Side-chain changes in an antibody Fv against a biotin/lipoyl-containing protein from Dokdonia

The target, a biotin/lipoyl-containing protein from Dokdonia (possibly just one domain of it): MSSPNIITFKCPPGMNADDSVTVDKLTITLNQKVKKGQLLAILSSGNYEVEITAESDGIITELLIEEDQILHRNDIMWKIKTINIAN

The starting Fv: VH: QVQLVQSGAEVKKPGASVKVSCKASGYTFTHQAIHWVRQAPGQGLEWMGTIKLLSGSTNYAQKFQGRVSMTRDTSTSTVYMELSSLRYEDTAVYYCARGRATVPSSSDKHIKSFLDYWGQGTLVTVSS VL: QSVLTQPASVSGSPGQSITISCTGTSSDVFGYNYVSWYQQHPGKAPKLMIYEFSKRPSGVSSRFSGSKSGNTASLTISGLQAEDEADYYCFSQISDVIEVFGGGTKLTVL

Predicted starting complex, target first:
């Protein structure tokens, strides 16, 4: 069975044949609480800046990248444990 | 709401330079790239180049390499495009456009890119 | 001339459907690069109609649809209306730093 409340975010394919992606800005740290819509990182690929925002509330449980790092498709960037506010 | 507001029309002589401004509002300026696109009278759209606003890095179409310079001022949320050594064929409407790129909900999809908001255009006329 | 080839013009009658093609000159031009489509009325800035080959931004009529087959992207307008008379451009990235518009297609509504 999968871990239904842990989301692994992997580097998307780049916008060209070499799939390179650069981490231009990293706005999160390990164990940080994040809210849906919060900026997590800005990536650079091709002619574009790419905002990565949180899709849900959660906690950064793993952070495997740093600013200026060059990434390729499927490199794991972070993991988020999602939080559902039911109480 | 996103707006890109460009400077007014200009008339220049051959050999001169022109600098067109594009002021962005309604979003975080440095988080998206700006593309410049021109259109000569009766002609199609021609991509000129791009500036990434966080780093300031640029890429230009080969046709304009050596004559075009794109810069930004993050304190005023303004991008500039300067075209030098003007010729009669540089008479055109010059547009700035926001280059939006997004990642789908699944990280195994390619980055999606498009020009979602456009300035109103700036007519530059080159005549003697 | 352009890496992306469009017909110079197309026409249709009100209520009909029409399709505008955008064909890359090499077999892999759309392999890693998405196509977007722009509408331009005379004297106006272009407007994004379709991105990612087939997705519509908010506020664009469902009469506009897009598709891809091989190295040809297509824009289809159903239920043609007078206000659809405009120029239409496809746009794509052709290398890691170079982007290009198609030559444009003038749509006339008869």
């Amino acid at each position: 069975m999968s871990s239904p409340n842990i989301i692994t975010f992997k580097c998307p394919p780049g916008m060209n044949a070499d799939d390179s992606v650069t981490v231009d800005k990293l706005t999160i740290t390990l164990n940080q609480k994040v809210k849906k819509g919060q900026l997590l990182a800005i990536l650079s690929s091709g002619n574009y800046e790419v905002e990565i925002t949180a899709e849900s509330d959660g906690i950064i449980t793993e952070l495997l990248i740093e600013e200026d790092q060059i990434l390729h498709r499927n490199d794991i960037m972070w993991k988020i444990k999602t939080i559902n506010i039911a109480n | 709401q996103v707006q890109l507001v460009q400077s007014g029309a200009e008339v220049k002589k051959p050999g001169a330079s022109v600098k067109v401004s594009c002021k962005a509002s309604g979003y975080t300026f440095t988080h998206q790239a700006i593309h410049w696109v021109r259109q000569a009278p009766g002609q199609g759209l021609e991509w000129m180049g791009t500036i990434k606003l966080l780093s300031g890095s640029t890429n230009y179409a080969q046709k304009f390499q050596g004559r075009v310079s794109m810069t930004r001022d993050t304190s005023t949320s303004t991008v500039y495009m300067e075209l030098s050594s003007l010729r009669y064929e540089d008479t055109a409407v010059y547009y700035c456009a926001r280059g939006r790129a997004t990642v789908p909900s699944s990280s195994d999809k390619h980055i999606k890119s498009f020009l979602d908001y456009w300035g109103q255009g700036t007519l530059v006329t080159v005549s003697s | 001339q352009s890496v992306l080839t469009q017909p110079a013009s197309v026409s249709g009658s009100p209520g009909q459907s029409i399709t505008i093609s955008c064909t890359g000159t090499s077999s892999d031009v759309f392999g890693y690069n998405y196509v977007s489509w722009y509408q331009q009325h005379p004297g106006k800035a272009p407007k994004l109609m379709i991105y990612e080959f087939s997705k519509r931004p908010s506020g664009v009529s469902s009469r506009f649809s897009g598709s891809k087959s091989g190295n040809t992207a297509s824009l289809t307008i159903s239920g043609l209306q007078a206000e659809d008379e405009a120029d239409y451009y496809c746009f794509s990235q052709i290398s890691d730093v170079i982007e290009v518009f198609g030559g444009g297609t003038k749509l006339t509504v008869l």

The site centred on the target's stretch from Ile42 to Ile52, where two strands are joined by a turn at Gly46 and Asn47. Around it lay Phe9, the loop from Pro12 to Asn16, and Asp24 and Lys25. In the starting design, CDR-H2 and CDR-L3 met the turn, CDR-H1 reached Ile42 and Glu51, and CDR-H3 lay over a largely nonpolar surface that included Pro12, Met15, Tyr48 and Val50.

All structures and effects on binding described here were computed, and none was measured. Binder residues carry VH or VL and are numbered sequentially along each chain, not by an antibody scheme; residues without a prefix belong to the target.

1. Under VH Q32H + L54Y + V103L, the interface was predicted to become neither stronger nor weaker than in the starting design. VH Leu54, in CDR-H2, had rested against Asp24. The tyrosine kept that contact, reached Lys25, and hydrogen-bonded to the Asp24 backbone and, through its own main chain, to Glu49. VH Leu103 covered Phe9, Pro12 and Ile52 as the valine had, and VH His32 stayed as marginal to Glu49 and Glu51 as the glutamine. Smaller gains appeared elsewhere, while VH Ile111 came off Val50. The added contacts brought no net benefit, and the starting design remained the running best.

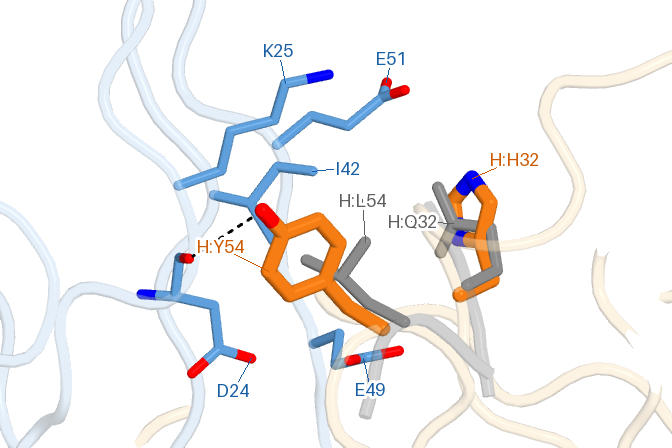
VH L54Y and Q32H near Asp24, Lys25, Ile42, Glu49 and Glu51, with old side chains in gray, new ones in orange and target residues in blue. In every panel, a dashed line is a polar contact in that particular model; the text follows the consensus of the predictions, so the two can differ.

2. Computed against the running best, VH T102Y was positive for binding. This CDR-H3 position only grazed Val50, whether as threonine or tyrosine, and the neighbouring VH Val103 lost its contact with Phe9. The contacts therefore do not explain the gain. The ring may have helped to organize the long loop, but that is conjecture. The change was carried forward.

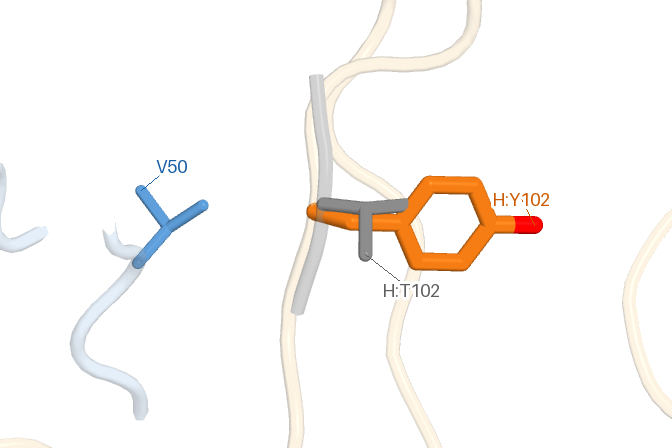
VH T102Y beside Val50.

3. As a result of VL E99D, predicted affinity decreased. VL Glu99, in CDR-L3, had hydrogen-bonded to Asn47 and Tyr48 while also lying against the tyrosine. Aspartate preserved the hydrogen bonds but not the packing, and VL Asp96 lost a bond to the Ala17 backbone. Since the charge was unchanged, the glutamate's extra methylene probably mattered, giving it the length to bond and pack at once. The glutamate stayed.

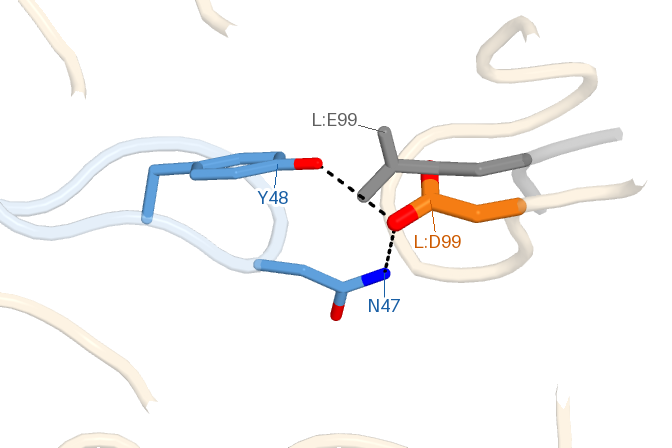
VL E99D with Asn47 and Tyr48.

4. Under VH T50L, the modelled interface became much weaker. VH Thr50, at the base of CDR-H2, had sat against Asn47 of the target's turn. With leucine there, the complex could not be placed with confidence, so there were no new contacts to interpret. A likely reading is that a bulkier, wholly nonpolar side chain crowded the polar recess that received the asparagine. The change was dropped.

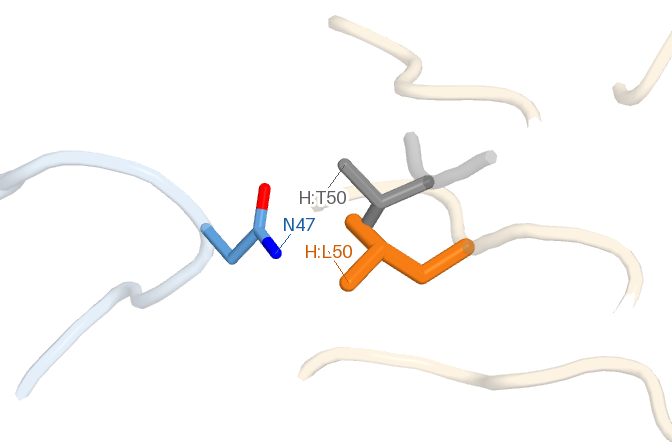
VH T50L and Asn47.

5. Compared with the running best, VH H31Y + Y102Q + H110Y was computed to be strongly negative for binding. In CDR-H1, VH His31 had contacted Ile42 and Glu51 and hydrogen-bonded to the latter; the tyrosine lay on Lys25, Leu39 and Ile42 and gave up Glu51. In CDR-H3, VH Tyr110 merely brushed Pro13 and Gly14, where the histidine had rested on Pro13, and VH Ile111 lost Pro12. VH Gln102 was as peripheral as the tyrosine favored in trial 2. Any of these changes could have contributed, and none was kept.

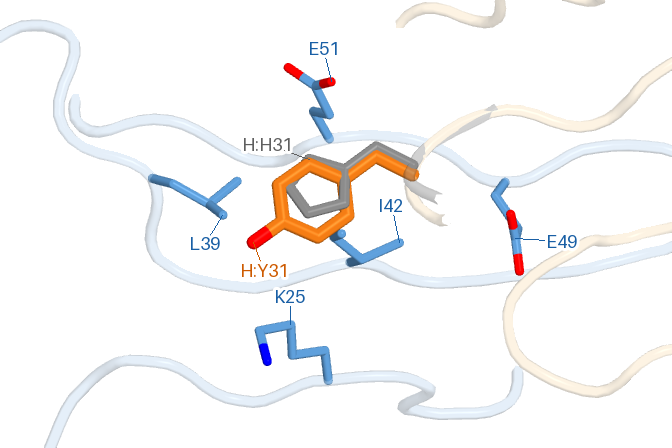
VH H31Y among Lys25, Leu39, Ile42, Glu49 and Glu51.

6. With VH L54N + I111F and VL I98S, predicted affinity fell sharply. VH Ile111 had contacted Pro12 and Met15 and made a main-chain hydrogen bond with Pro13. Phenylalanine lost that bond but spread further, onto Val21, Leu43, Ser44, Ser45 and Val50. VH Asn54 traded the leucine's packing on Asp24, Ile42 and Glu49 for hydrogen bonds involving backbone atoms, and VL position 98 stayed on the fringe of Asn47. VH Lys52 now touched Ser44 without bonding to it. The ring may have wedged the surfaces out of register, or the lost leucine packing may have been costly; the trial could not separate these. The running best stood.

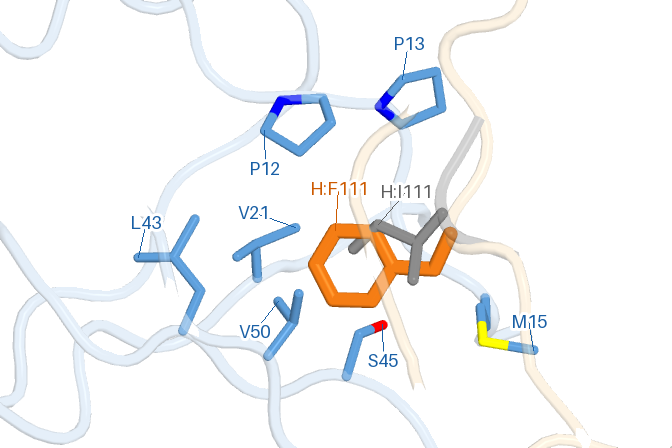
VH I111F among Pro12, Pro13, Met15, Val21, Leu43, Ser45 and Val50.

7. Under VH L115R, the interface was predicted to weaken. Neither side chain at this position, near the end of CDR-H3, had much contact with Tyr48, but the surroundings shifted. VL Gln93 switched its hydrogen bond from the Met15 backbone to Tyr48, VL Glu99 stopped packing on Tyr48, and VH Lys52 lost its bond to Ser44, though VH Leu54 gained Lys25. This suggests an indirect effect, with a long charged residue disturbing the support beneath the contact residues. The leucine was retained.

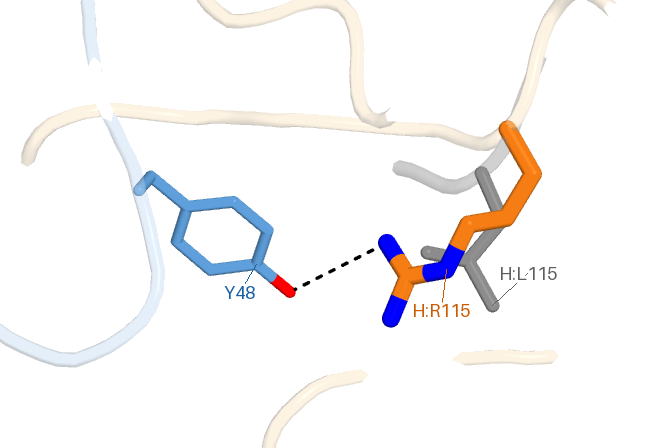
VH L115R near Tyr48.

8. Set against the running best, VH G99P + I111V with VL Y32L was strongly negative for computed binding. VH Pro99, at the start of CDR-H3, met Tyr48, which the glycine had hardly reached. The shorter VH Val111 kept Met15 but lost Pro12 and the main-chain bond to Pro13. VH His110 also left Pro13, and VL Gln93 no longer packed on Met15. VL position 32, in CDR-L1, had no persistent target contact before or after. The hold on the target's proline-containing loop thus loosened, perhaps through the smaller valine or a backbone constraint from the new proline. All three changes were discarded.

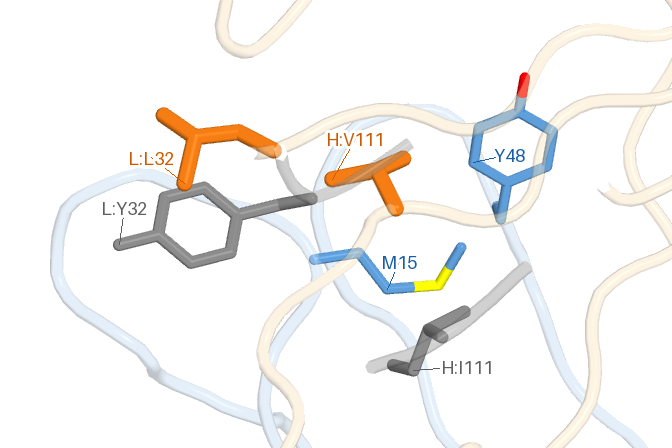
VH I111V and VL Y32L with Met15 and Tyr48, the old binder laid onto the new pose.

9. As a result of VH A101R, expected affinity dropped steeply. The methyl group of VH Ala101, in CDR-H3, had fitted against Tyr48 and Val50, and the arginine variant gave no reliable binding geometry. Although Glu49 and Glu51 were close in sequence, the surface this position actually faced was largely nonpolar, and it probably had neither room nor a partner for a guanidinium group. The alanine stayed.

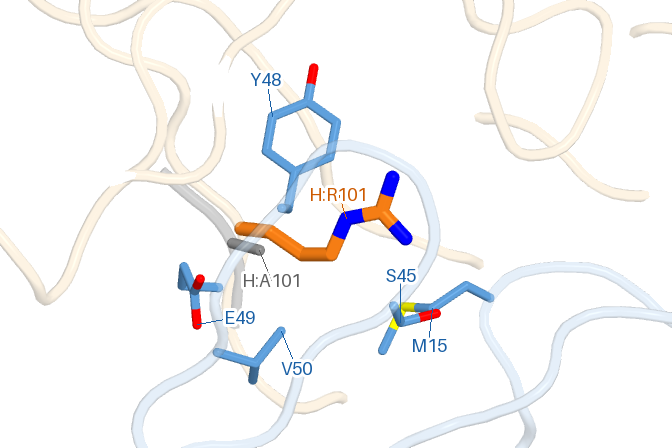
VH A101R with Met15, Ser45, Tyr48, Glu49 and Val50.

10. Under VH T50L + N59P with VL D96E, the predicted interface became far weaker, and the docking was too uncertain to read. Previously, VH Thr50 had contacted Asn47, VH Asn59 had hydrogen-bonded to it, and VL Asp96 had lain against Asn16 and Ala17, bonding to the Ala17 backbone. Proline cannot replace an asparagine's amide, but VH T50L alone had been enough for a similar result in trial 4, so little could be learned about the other two changes. None was adopted.

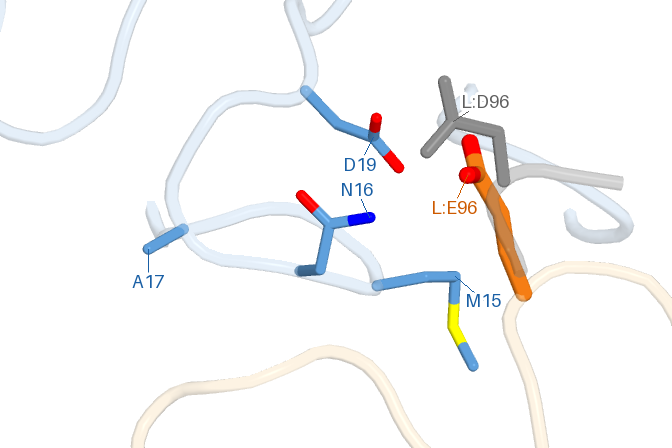
VL D96E with Met15, Asn16, Ala17 and Asp19.

11. Relative to the running best, VH K52R + Y102F + S113D was computed to be very unfavorable for binding, with no dependable model of the complex. VH Lys52 had run along Asn47 and Glu49 and hydrogen-bonded to Ser44 and the Gly46 backbone, an arrangement that the broader tip of arginine might not reproduce. VH Ser113 had sat against Tyr48, where an aspartate could bury a charge. VH Y102F removed only a hydroxyl from a peripheral residue. The first two seem the likelier causes, though neither was isolated. The running best was unchanged.

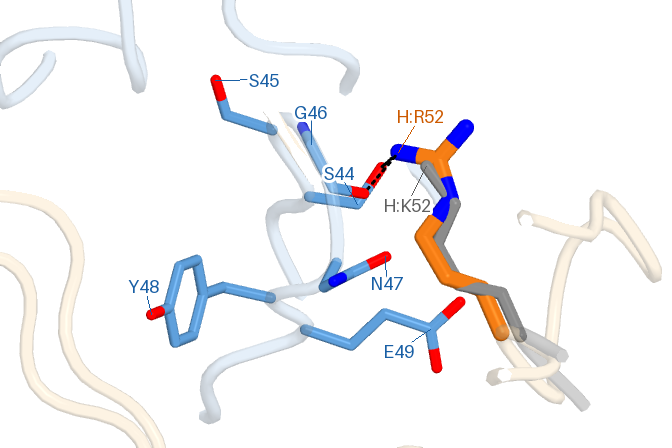
VH K52R beside the stretch from Ser44 to Glu49.

12. As a result of VH S113A, predicted affinity increased. The alanine lay against Tyr48 just as the serine had, and VH His110 gained a hydrogen bond to the Gly14 backbone. The serine had made no hydrogen bond to the target, so removing its hydroxyl plausibly spared the cost of burying a polar group beside the ring. This change joined VH T102Y in the running best.

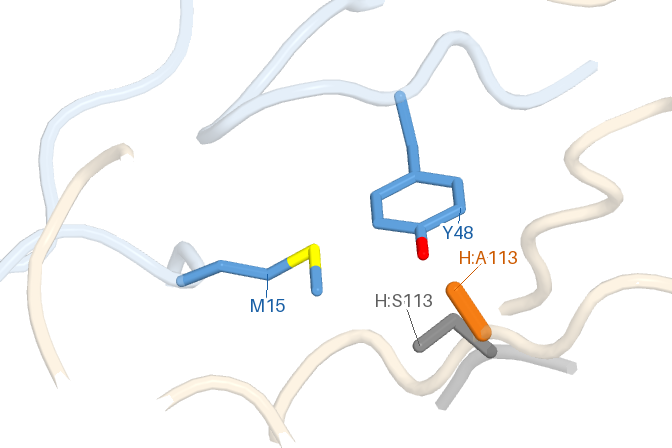
VH S113A with Met15 and Tyr48.

13. Under VL G31N, the modelled interface became neither stronger nor weaker. This CDR-L1 position made no lasting contact with the target as glycine or asparagine, so the added amide apparently had nothing to engage. The glycine was kept.

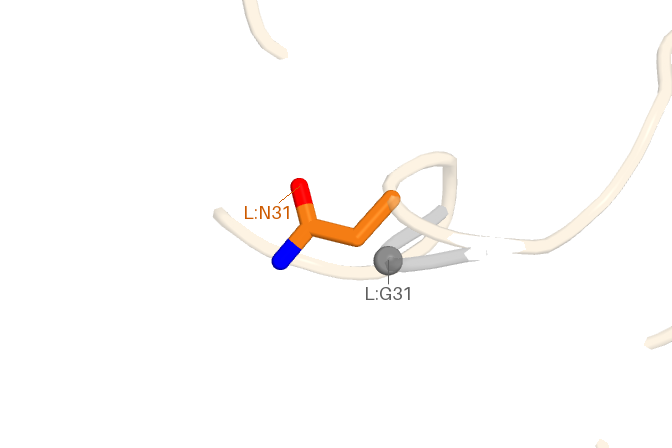
VL G31N, with no target residue close enough to be drawn.

14. Computed against the running best, VL D96S was essentially flat for binding. The aspartate, in CDR-L3, had contacted Asn16 and hydrogen-bonded to the Ala17 backbone, whereas the serine only skimmed Asn16, Gly46 and Asn47. VL Gln93 also lost its bond to the Met15 backbone. These polar contacts seem to have been worth little overall, perhaps because water could replace them. The change was not carried forward.

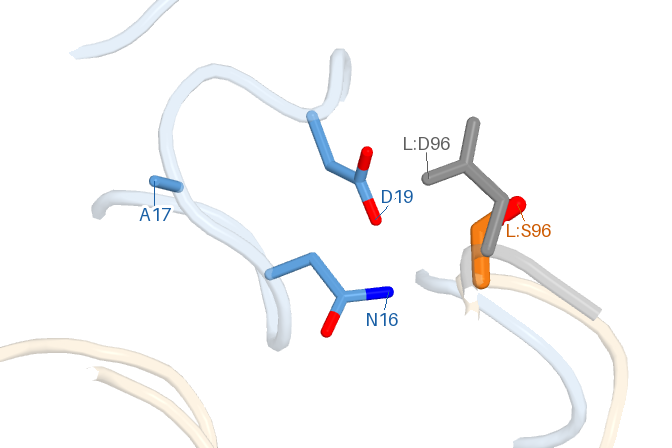
VL D96S near Asn16, Ala17 and Asp19.

15. With VH K109P and VL Q93P + V97N, predicted affinity rose. VL Asn97 retained the valine's main-chain hydrogen bond to Asn47, while adding a bond to Asn16 and contact with Gly46, thereby bridging two target loops. VL Pro93 packed on Met15 in place of the glutamine's bond to its backbone. VH Pro109, like the lysine, stayed at the margin of Pro12 and Pro13. Elsewhere, VH His31 moved from Glu51 to bond with Lys25, VH Gln32 took up Glu51, and framework VH Trp47 met Asn47, while VH Thr50 lost a bond to the Asn47 backbone. The bridge and proline stiffening of the loops are both plausible explanations, but no single change can be credited. All three were kept.

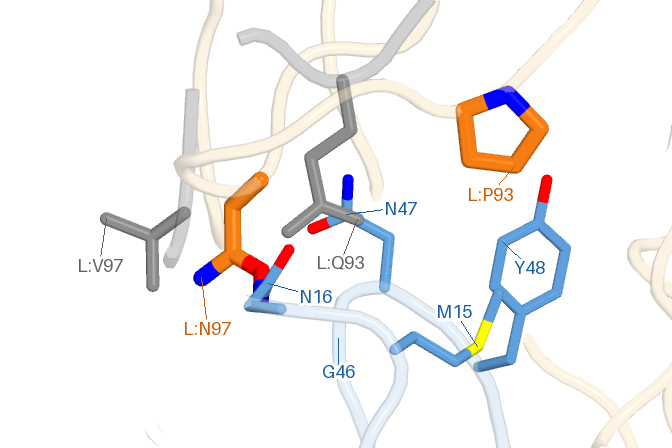
VL V97N and Q93P with Met15, Asn16, Gly46, Asn47 and Tyr48.

The design from trial 15 was the best overall, carrying VH T102Y + K109P + S113A and VL Q93P + V97N. Its interface was modelled with confidence, and its predicted binding was far better than that of the start.

The final Fv: VH: QVQLVQSGAEVKKPGASVKVSCKASGYTFTHQAIHWVRQAPGQGLEWMGTIKLLSGSTNYAQKFQGRVSMTRDTSTSTVYMELSSLRYEDTAVYYCARGRAYVPSSSDPHIKAFLDYWGQGTLVTVSS VL: QSVLTQPASVSGSPGQSITISCTGTSSDVFGYNYVSWYQQHPGKAPKLMIYEFSKRPSGVSSRFSGSKSGNTASLTISGLQAEDEADYYCFSPISDNIEVFGGGTKLTVL

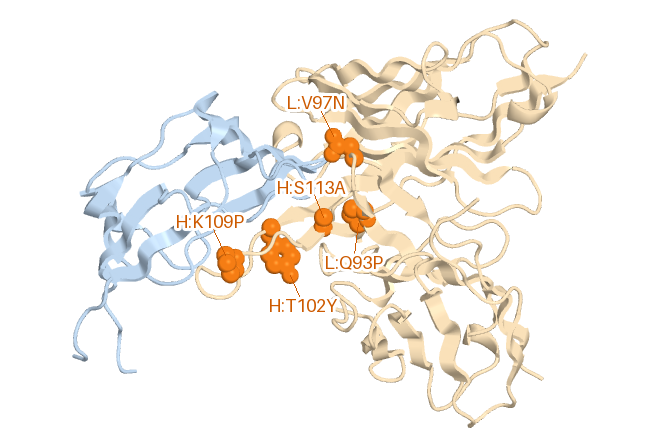
The whole final complex, with the target in pale blue, the binder in pale orange and side chains that differ from the start as orange spheres.

The predictions favor a binder that closely encloses the target's Asn47 and Tyr48. Asn47 suited a polar surround of VH Thr50, VH Asn59 and VL Asn97, with VH Lys52 bonding to nearby Ser44 and Gly46. Tyr48 suited small nonpolar side chains at VH 101 and 113, and a glutamate at VL 99 long enough to bond and pack. Beyond this core, the best design covered Phe9, Pro12, Met15, Val50 and Ile52 with the medium-sized VH Val103 and Ile111, helped at Met15 by VL Pro93. It placed VH Leu54 on Ile42 and met Glu51 with VH Gln32, a salt bridge from VH Arg100 and the CDR-H3 main chain. Tyrosine was preferred to threonine at VH 102, for reasons the contacts did not reveal.

The predictions argue against leucine at VH 50, arginine at VH 101 or 115, and a shorter acid at VL 99. Replacing VH His31, Lys52 or Ile111, or putting an acid at VH 113, fared badly only in combinations, so those warnings are less certain. The changes tried at VL 31 and 96 made little difference, and extra contacts alone did not reliably improve predicted binding.